Fitting a minibinder to an HscB homolog

One lysine stands out on a helical face of the co-chaperone HscB homolog from Vulgatibacter. Set among leucines and isoleucines, it offers a binder both a charged tip and a long, greasy stem.

The target sequence: MADHFEILGIPRGFRVDEKRLEERHRELTRLLHPDRHAAAGATARRIALEKTIQVNDAWRVIKDPARRAAWLLREQGIDLGETGSSGASKYLPPGFLLEVMEERERFDDARAAKDVAAVERLAFAVREARAETLEGLGAAFDRDDYEEAARRLSMLRYQDRFLGEVRAWEDAIFEETHG

The starting minibinder, 72 residues long: MSMSSEELREEQERLEDEIDALEDRLIALFDELFAVPYEDTDRQDALPAEIKAVWAELAAVYGERDAVLARM

This is the structural model for those sequences.
């Protein structure tokens, strides 16, 4: 299995230098773009494509804190499954599940009423909770507390899914009114 | 001064062999770059230049091969 951190040439760990990561991705993309190096052969283009896929997979996993944490936990033998799988819910703390149920109900009501302000207030609260979850996730990795990291990752996945649903709804509402 | 048909075919084969070798070298260089530990700063810094040099050499050899093919 390819080590995503090695492909990107950055230190292994949950806490990453975001500017360094972006810089490495840009550098590798430049090395792999054959049109910039005047290489025109079909085989050389295939080579560049295959290596580009590896770089982009590594970047996709490492740039996102949830995917990064999931990959690191898998290396420790903890597999929460893919985002959105029902198996991941067993790691969620009971108090968090109650909050998610209440947030879901408020979101459904706000969407039914097309209450953009209410949706935005919910999204803001989830972003604040997400920041706390991310800090706890980093702290868990700092202590090698992989069970706590798994709990925090499960929370983060729900928060990211909720925020993704908000963005999708906001895009749809905008298209309906500004068409 | 012009090359015979036999000489053009021989040159084409030589250039195709050179292209194959350079393409293999390119693969090996990227595989190395993807495996070099981040701490090995000397190798991390040297590999991009080596890769760029192979890309440049490939472009030149492709041009030579295309010129030979155009004369055949």
């Amino acid at each position: 299995m390819a080590d995503h951190f090695e492909i990107l040439g950055i230190p292994r760990g949950f806490r990453v230098d975001e500017k360094r990561l972006e810089e490495r991705h840009r550098e590798l993309t430049r090395l792999l773009h054959p049109d910039r190096h005047a290489a025109a052969g079909a085989t050389a283009r295939r080579i560049a494509l295959e290596k580009t896929i590896q770089v982009n997979d590594a970047w996709r996993v490492i740039k996102d804190p949830a995917r990064r944490a999931a990959w690191l936990l898998r290396e420790q033998g903890i597999d929460l499954g893919e985002t959105g799988s029902s198996g991941a819910s067993k790691y969620l703390p009971p108090g968090f599940l109650l909050e998610v149920m209440e947030e879901r109900e408020r979101f459904d009501d706000a969407r039914a009423a097309k209450d953009v302000a209410a949706v935005e207030r919910l999204a803001f609260a989830v972003r604040e909770a997400r920041a706390e979850t991310l800090e706890g996730l980093g702290a868990a990795f700092d202590r090698d507390d992989y069970e706590e990291a798994a709990r925090r990752l499960s929370m983060l996945r729900y928060q990211d899914r909720f925020l993704g649903e908000v963005r999708a709804w906001e895009d749809a509402i905008f298209e309906e009114t500004h068409g | 001064m012009s090359m015979s048909s036999e000489e053009l075919r021989e040159e084409q084969e030589r250039l195709e062999d050179e292209i194959d070798a350079l393409e293999d070298r390119l693969i090996a260089l990227f595989d190395e770059l993807f495996a070099v530990p981040y701490e090995d700063t000397d190798r991390q810094d040297a590999l991009p230049a080596e890769i760029k040099a192979v890309w440049a050499e490939l472009a030149a050899v492709y041009g030579e091969r295309d010129a030979v093919l155009a004369r055949m």

Every structure and outcome here was computed, with no binding measurements behind them.

That lysine, target K51, formed a salt bridge with binder D31 and lay against F30 and F34, all on the binder's first helix. A binder loop placed Y38 on target I10 and P11, and the second helix ran across target L31 toward G41. A script made each candidate by editing the current lead, the best design so far.

The first candidate was L26A/F34Y. Binder L26 only grazed target I47, while F34 nestled among target I7, K51, Q54 and V55. The change sharply decreased predicted affinity, and the starting design stayed. No reliable bound arrangement emerged. The added hydroxyl may have suited that pocket poorly, but its effect could not be separated from trimming the leucine.

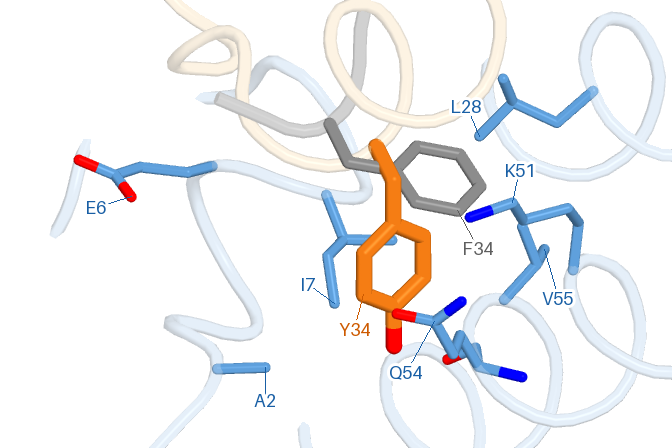
F34Y laid onto the earlier pose, with the old side chain gray, the new one orange and target residues, including I7, K51, Q54 and V55, blue. Only one of the repeated predictions is pictured each time, with dashes for its possible hydrogen bonds; a bond that most other predictions lack is treated as absent in the text.

W55F edited a second-helix tryptophan that hydrogen-bonded to the backbone of target L31 and touched P34, H37, A44 and A48. The prediction placed it far above the current lead, and it was carried forward. F55 kept only target H37 and A44, but its neighbors adjusted: binder L26 met target A44, binder F30 traded target L31 for I47, and binder K52 approached the similarly charged target R36. The smaller ring perhaps let the helices settle better, outweighing the lost hydrogen bond.

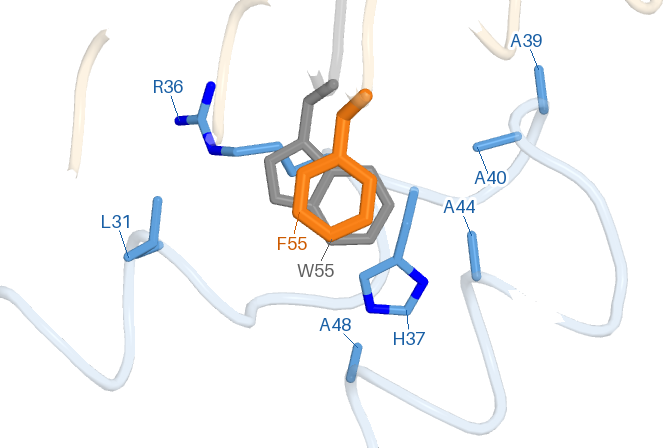
W55F with target L31, H37, A44 and A48.

E7D shortened a first-helix glutamate that had no lasting contact with the target. Binding was expected to be comparable, and the edit was not kept. The aspartate found no steady partner either, which probably explains the indifference.

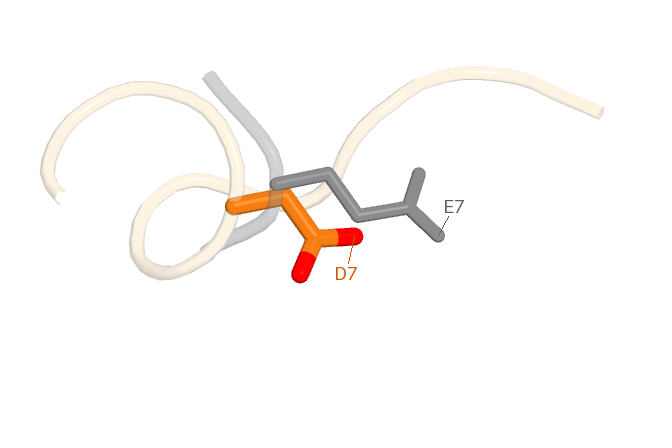
E7D, with no target residue near enough to draw.

F30Y added a hydroxyl to the first-helix ring resting on target L32, I47 and K51. The computed verdict was a badly impaired binder, so F30 stayed. The variant could not be placed with confidence. Burying a hydroxyl without a hydrogen-bond partner is costly, and that may have been the trouble in this oily patch.

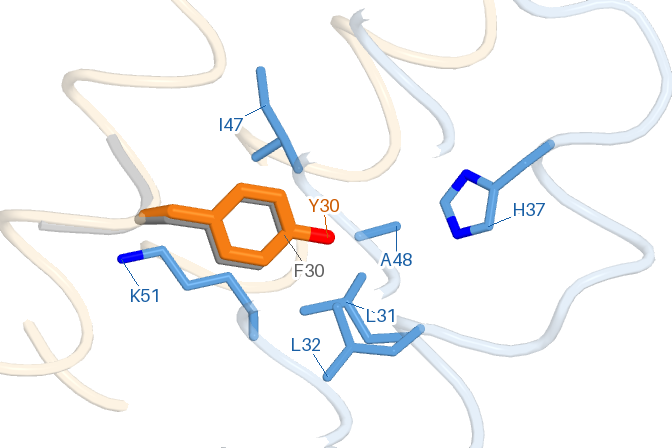
F30Y with target L32, I47 and K51.

F30Y/F34Y put hydroxyls on both binder rings flanking target K51, one also touching target L32 and I47, the other I7, Q54 and V55. In short, predicted binding was much worse, and the pair was dropped. Its placement was uncertain. F30Y had already done poorly alone, so this said little about F34Y.

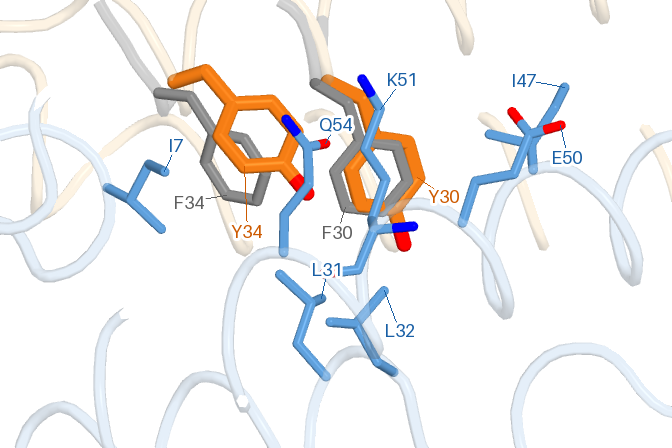
F30Y/F34Y laid onto the earlier pose, with target I7, L32, I47, K51 and Q54.

A59R put a long, charged side chain on the second helix, where alanine touched target A39. It greatly reduced modelled affinity and was discarded. Yet R59 touched target A39 and A40 and hydrogen-bonded to the backbone of R36. Those added contacts did not explain the loss.

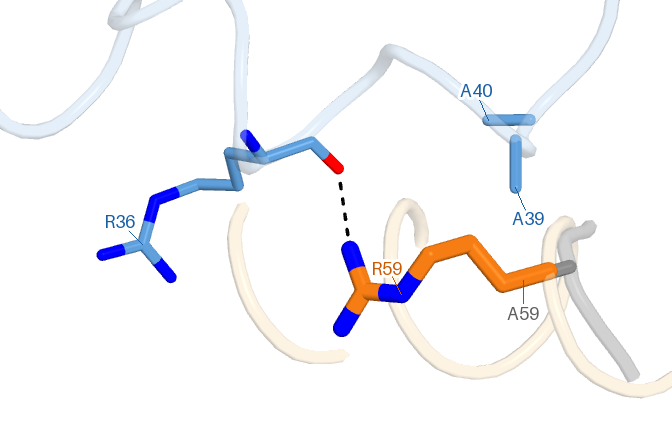
A59R with target R36, A39 and A40.

Y38F removed the hydroxyl from the binder's loop tyrosine, which lay on target I10 and P11. The calculation put it about level with the current lead, and Y38 stayed. F38 held both contacts, suggesting that the ring did the work.

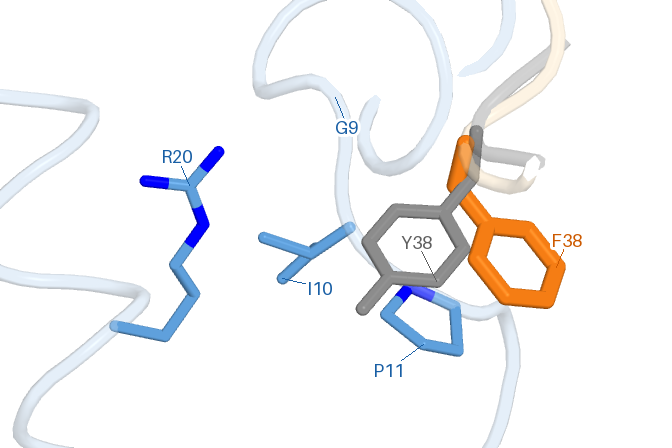
Y38F with target G9, I10, P11 and R20.

F34I/Y38W put a branched side chain where binder F34 met target I7, K51, Q54 and V55, and enlarged the loop ring over target I10 and P11. Binding was expected to be far poorer, and neither edit was kept. There was no trustworthy complex to inspect. Either change of shape could have spoiled the fit.

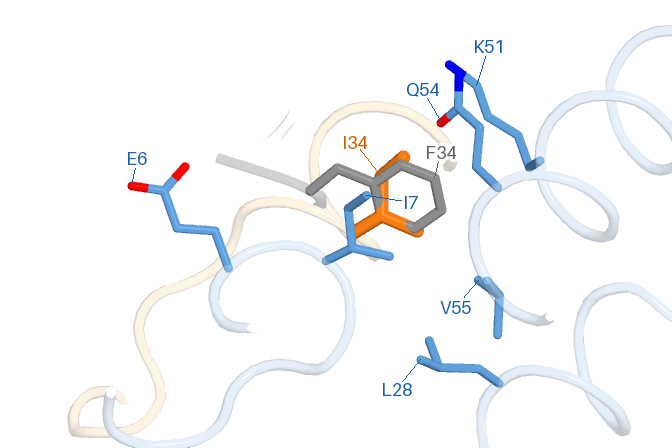
F34I with target I7, L28, K51, Q54 and V55.

E23T replaced a first-helix glutamate that leaned on target T43. The predicted result was a much weaker binder, so E23 remained. T23 only brushed target T43 and I47. Threonine branches close to the backbone, which may have limited its reach or unsettled the helix.

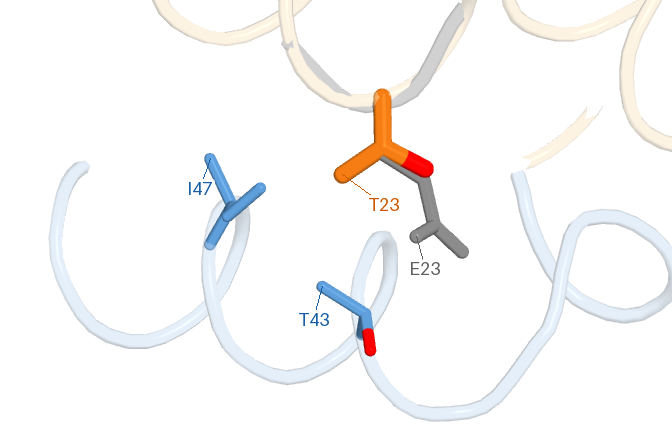
E23T with target T43 and I47.

A59D gave the binder an acid in place of the methyl group against target A39. The forecast was much worse binding, and the edit was set aside. The variant found no convincing position, possibly because a carboxylate would have to shed water to sit so close to the target.

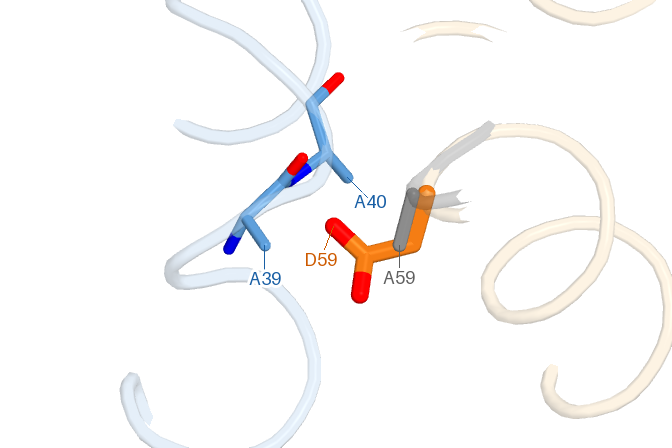
A59D laid onto the earlier pose, with target A39 and A40.

F34Y/Y38M added a hydroxyl to the binder ring among target I7, K51, Q54 and V55, and swapped the ring on target I10 and P11 for flexible methionine. Together they lowered predicted affinity steeply and were dropped. The bound geometry was unresolved. Suspicion again fell on position 34, though methionine could have contributed.

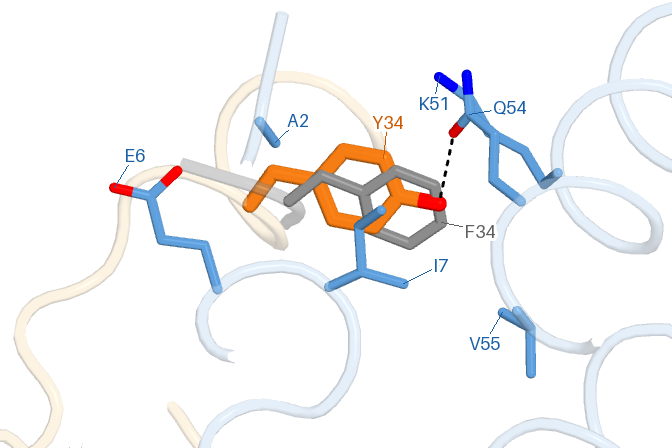
F34Y with target I7, K51, Q54 and V55.

F30E put a charge where the binder's phenylalanine covered target L32, I47 and K51. It was predicted to rank far below the current lead, which stood. The binder adopted a different pose, with E30 hydrogen-bonded to target Y158. The original patch apparently favored a nonpolar ring, even with a lysine nearby.

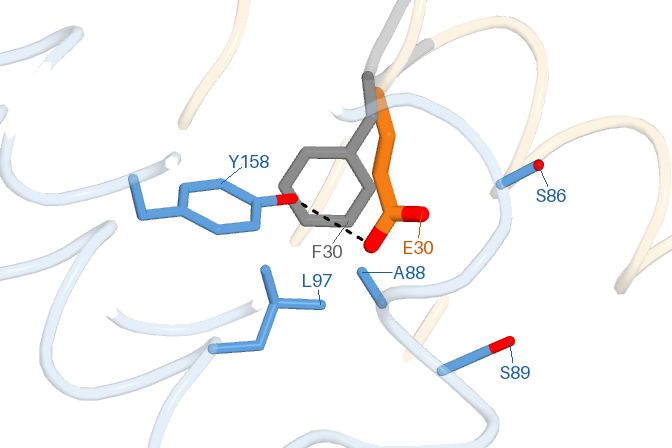
F30E with the old binder laid onto the new pose, near target S86, L97 and Y158.

A59W brought a large aromatic group to the binder's small contact with target A39. Binding was expected to be much poorer, and alanine stayed. No dependable pose appeared. With arginine, aspartate and tryptophan all faring badly, limited room seemed a likelier common cause than charge.

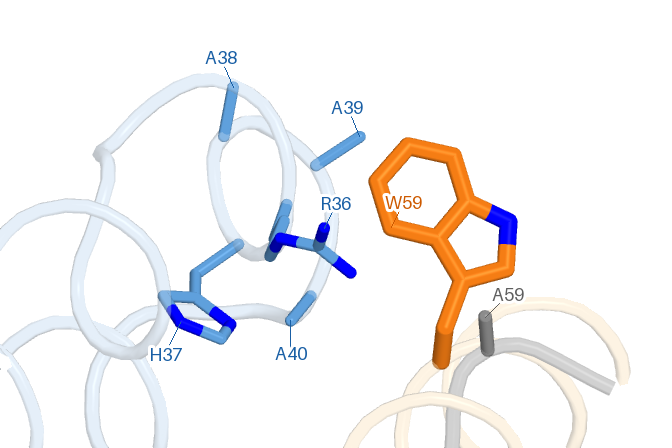
A59W with target R36, H37, A39 and A40.

Y62H put a smaller ring on the second helix, where tyrosine lay against target A40 and G41. The computed verdict was an improved binder, and it became the current lead. H62 retained both contacts and added a hydrogen bond to the backbone of target A40, a plausible source of the gain.

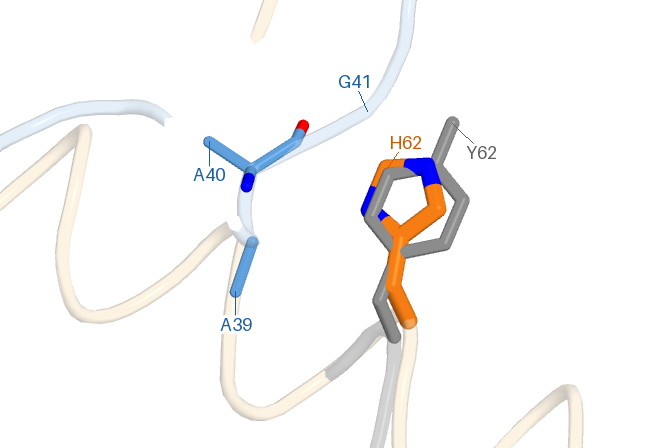
Y62H with target A39, A40 and G41.

Q44R/P48I edited the early part of the second helix, where binder Q44 hydrogen-bonded to target R24 and binder P48 scarcely reached target L31. Predicted binding was better, and both edits were carried forward. I48 pressed against target E27 and L31. R44 lay along target R24 despite their shared charge, and binder D45 came near target E27, another like-charged pair. Better packing and a helix freed of proline may have outweighed the repulsion, but neither edit was tested alone.

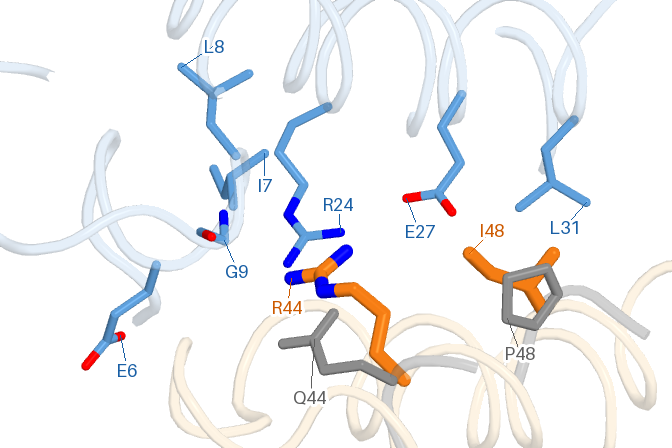
Q44R/P48I with target R24, E27 and L31.

T41E placed an acid near the start of the second helix, where threonine just skimmed target R24. It left predicted affinity essentially unchanged and was not adopted. E41 did form salt bridges with target R20 and R24, but the cost of giving up water may have offset them.

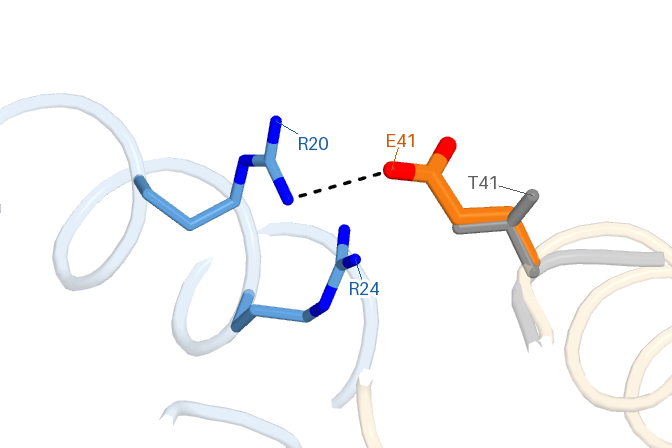
T41E with target R20 and R24.

E23N replaced the binder glutamate on target T43 with a shorter, neutral amide. The prediction placed it roughly level with the current lead, and E23 was retained. N23 touched target T43 and I47, while binder F30 lost its contact with I47, perhaps an even trade. Lost charge alone therefore seemed unlikely to explain the threonine result.

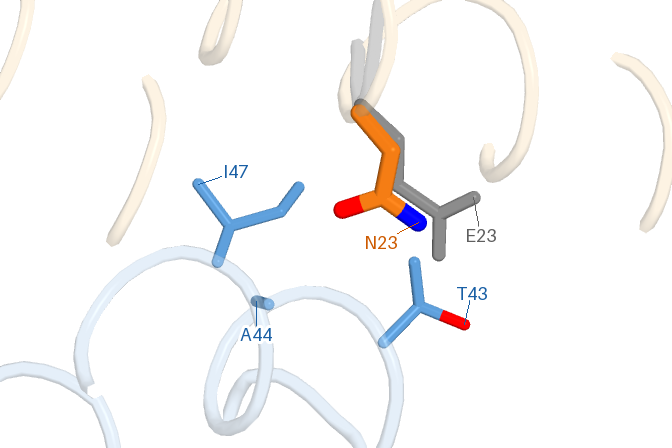
E23N with target T43, A44 and I47.

The best design overall carried Q44R/P48I/W55F/Y62H. It was predicted to bind far better than the start, with a confidently modelled interface.

Its sequence: MSMSSEELREEQERLEDEIDALEDRLIALFDELFAVPYEDTDRRDALIAEIKAVFAELAAVHGERDAVLARM

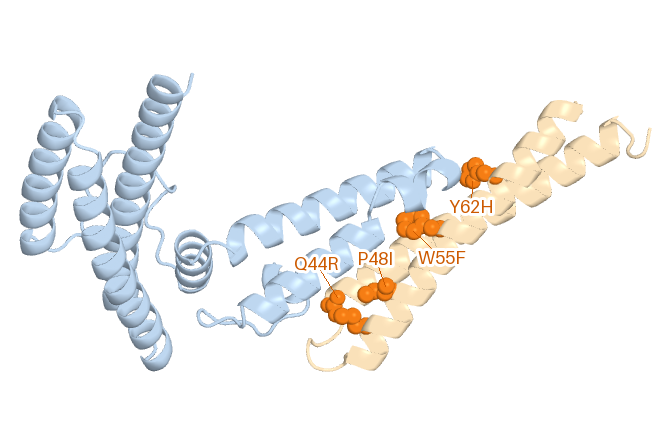
The final complex, with the target pale blue, the binder pale orange and the side chains of Q44R/P48I/W55F/Y62H as orange spheres.

For this target, the predictions favored plain phenylalanines at binder positions 30 and 34, flanking target K51 while binder D31 paired with its charge. The evidence was firmer at 30, since 34 was never edited alone and 31 never at all. Binder L26 and I27 covered target I47, and either tyrosine or phenylalanine at 38 served for target I10 and P11. On the second helix, they favored phenylalanine over tryptophan at 55, a small alanine at 59, a histidine at 62 reaching the target backbone, and R44 with I48 as a pair along target R24, E27 and L31.

They argued against polar groups at binder position 30, large or charged side chains at 59, and threonine at 23. Extra hydrogen bonds and salt bridges did not reliably improve predicted binding, and side chains sized to their patch of the target seemed to matter more.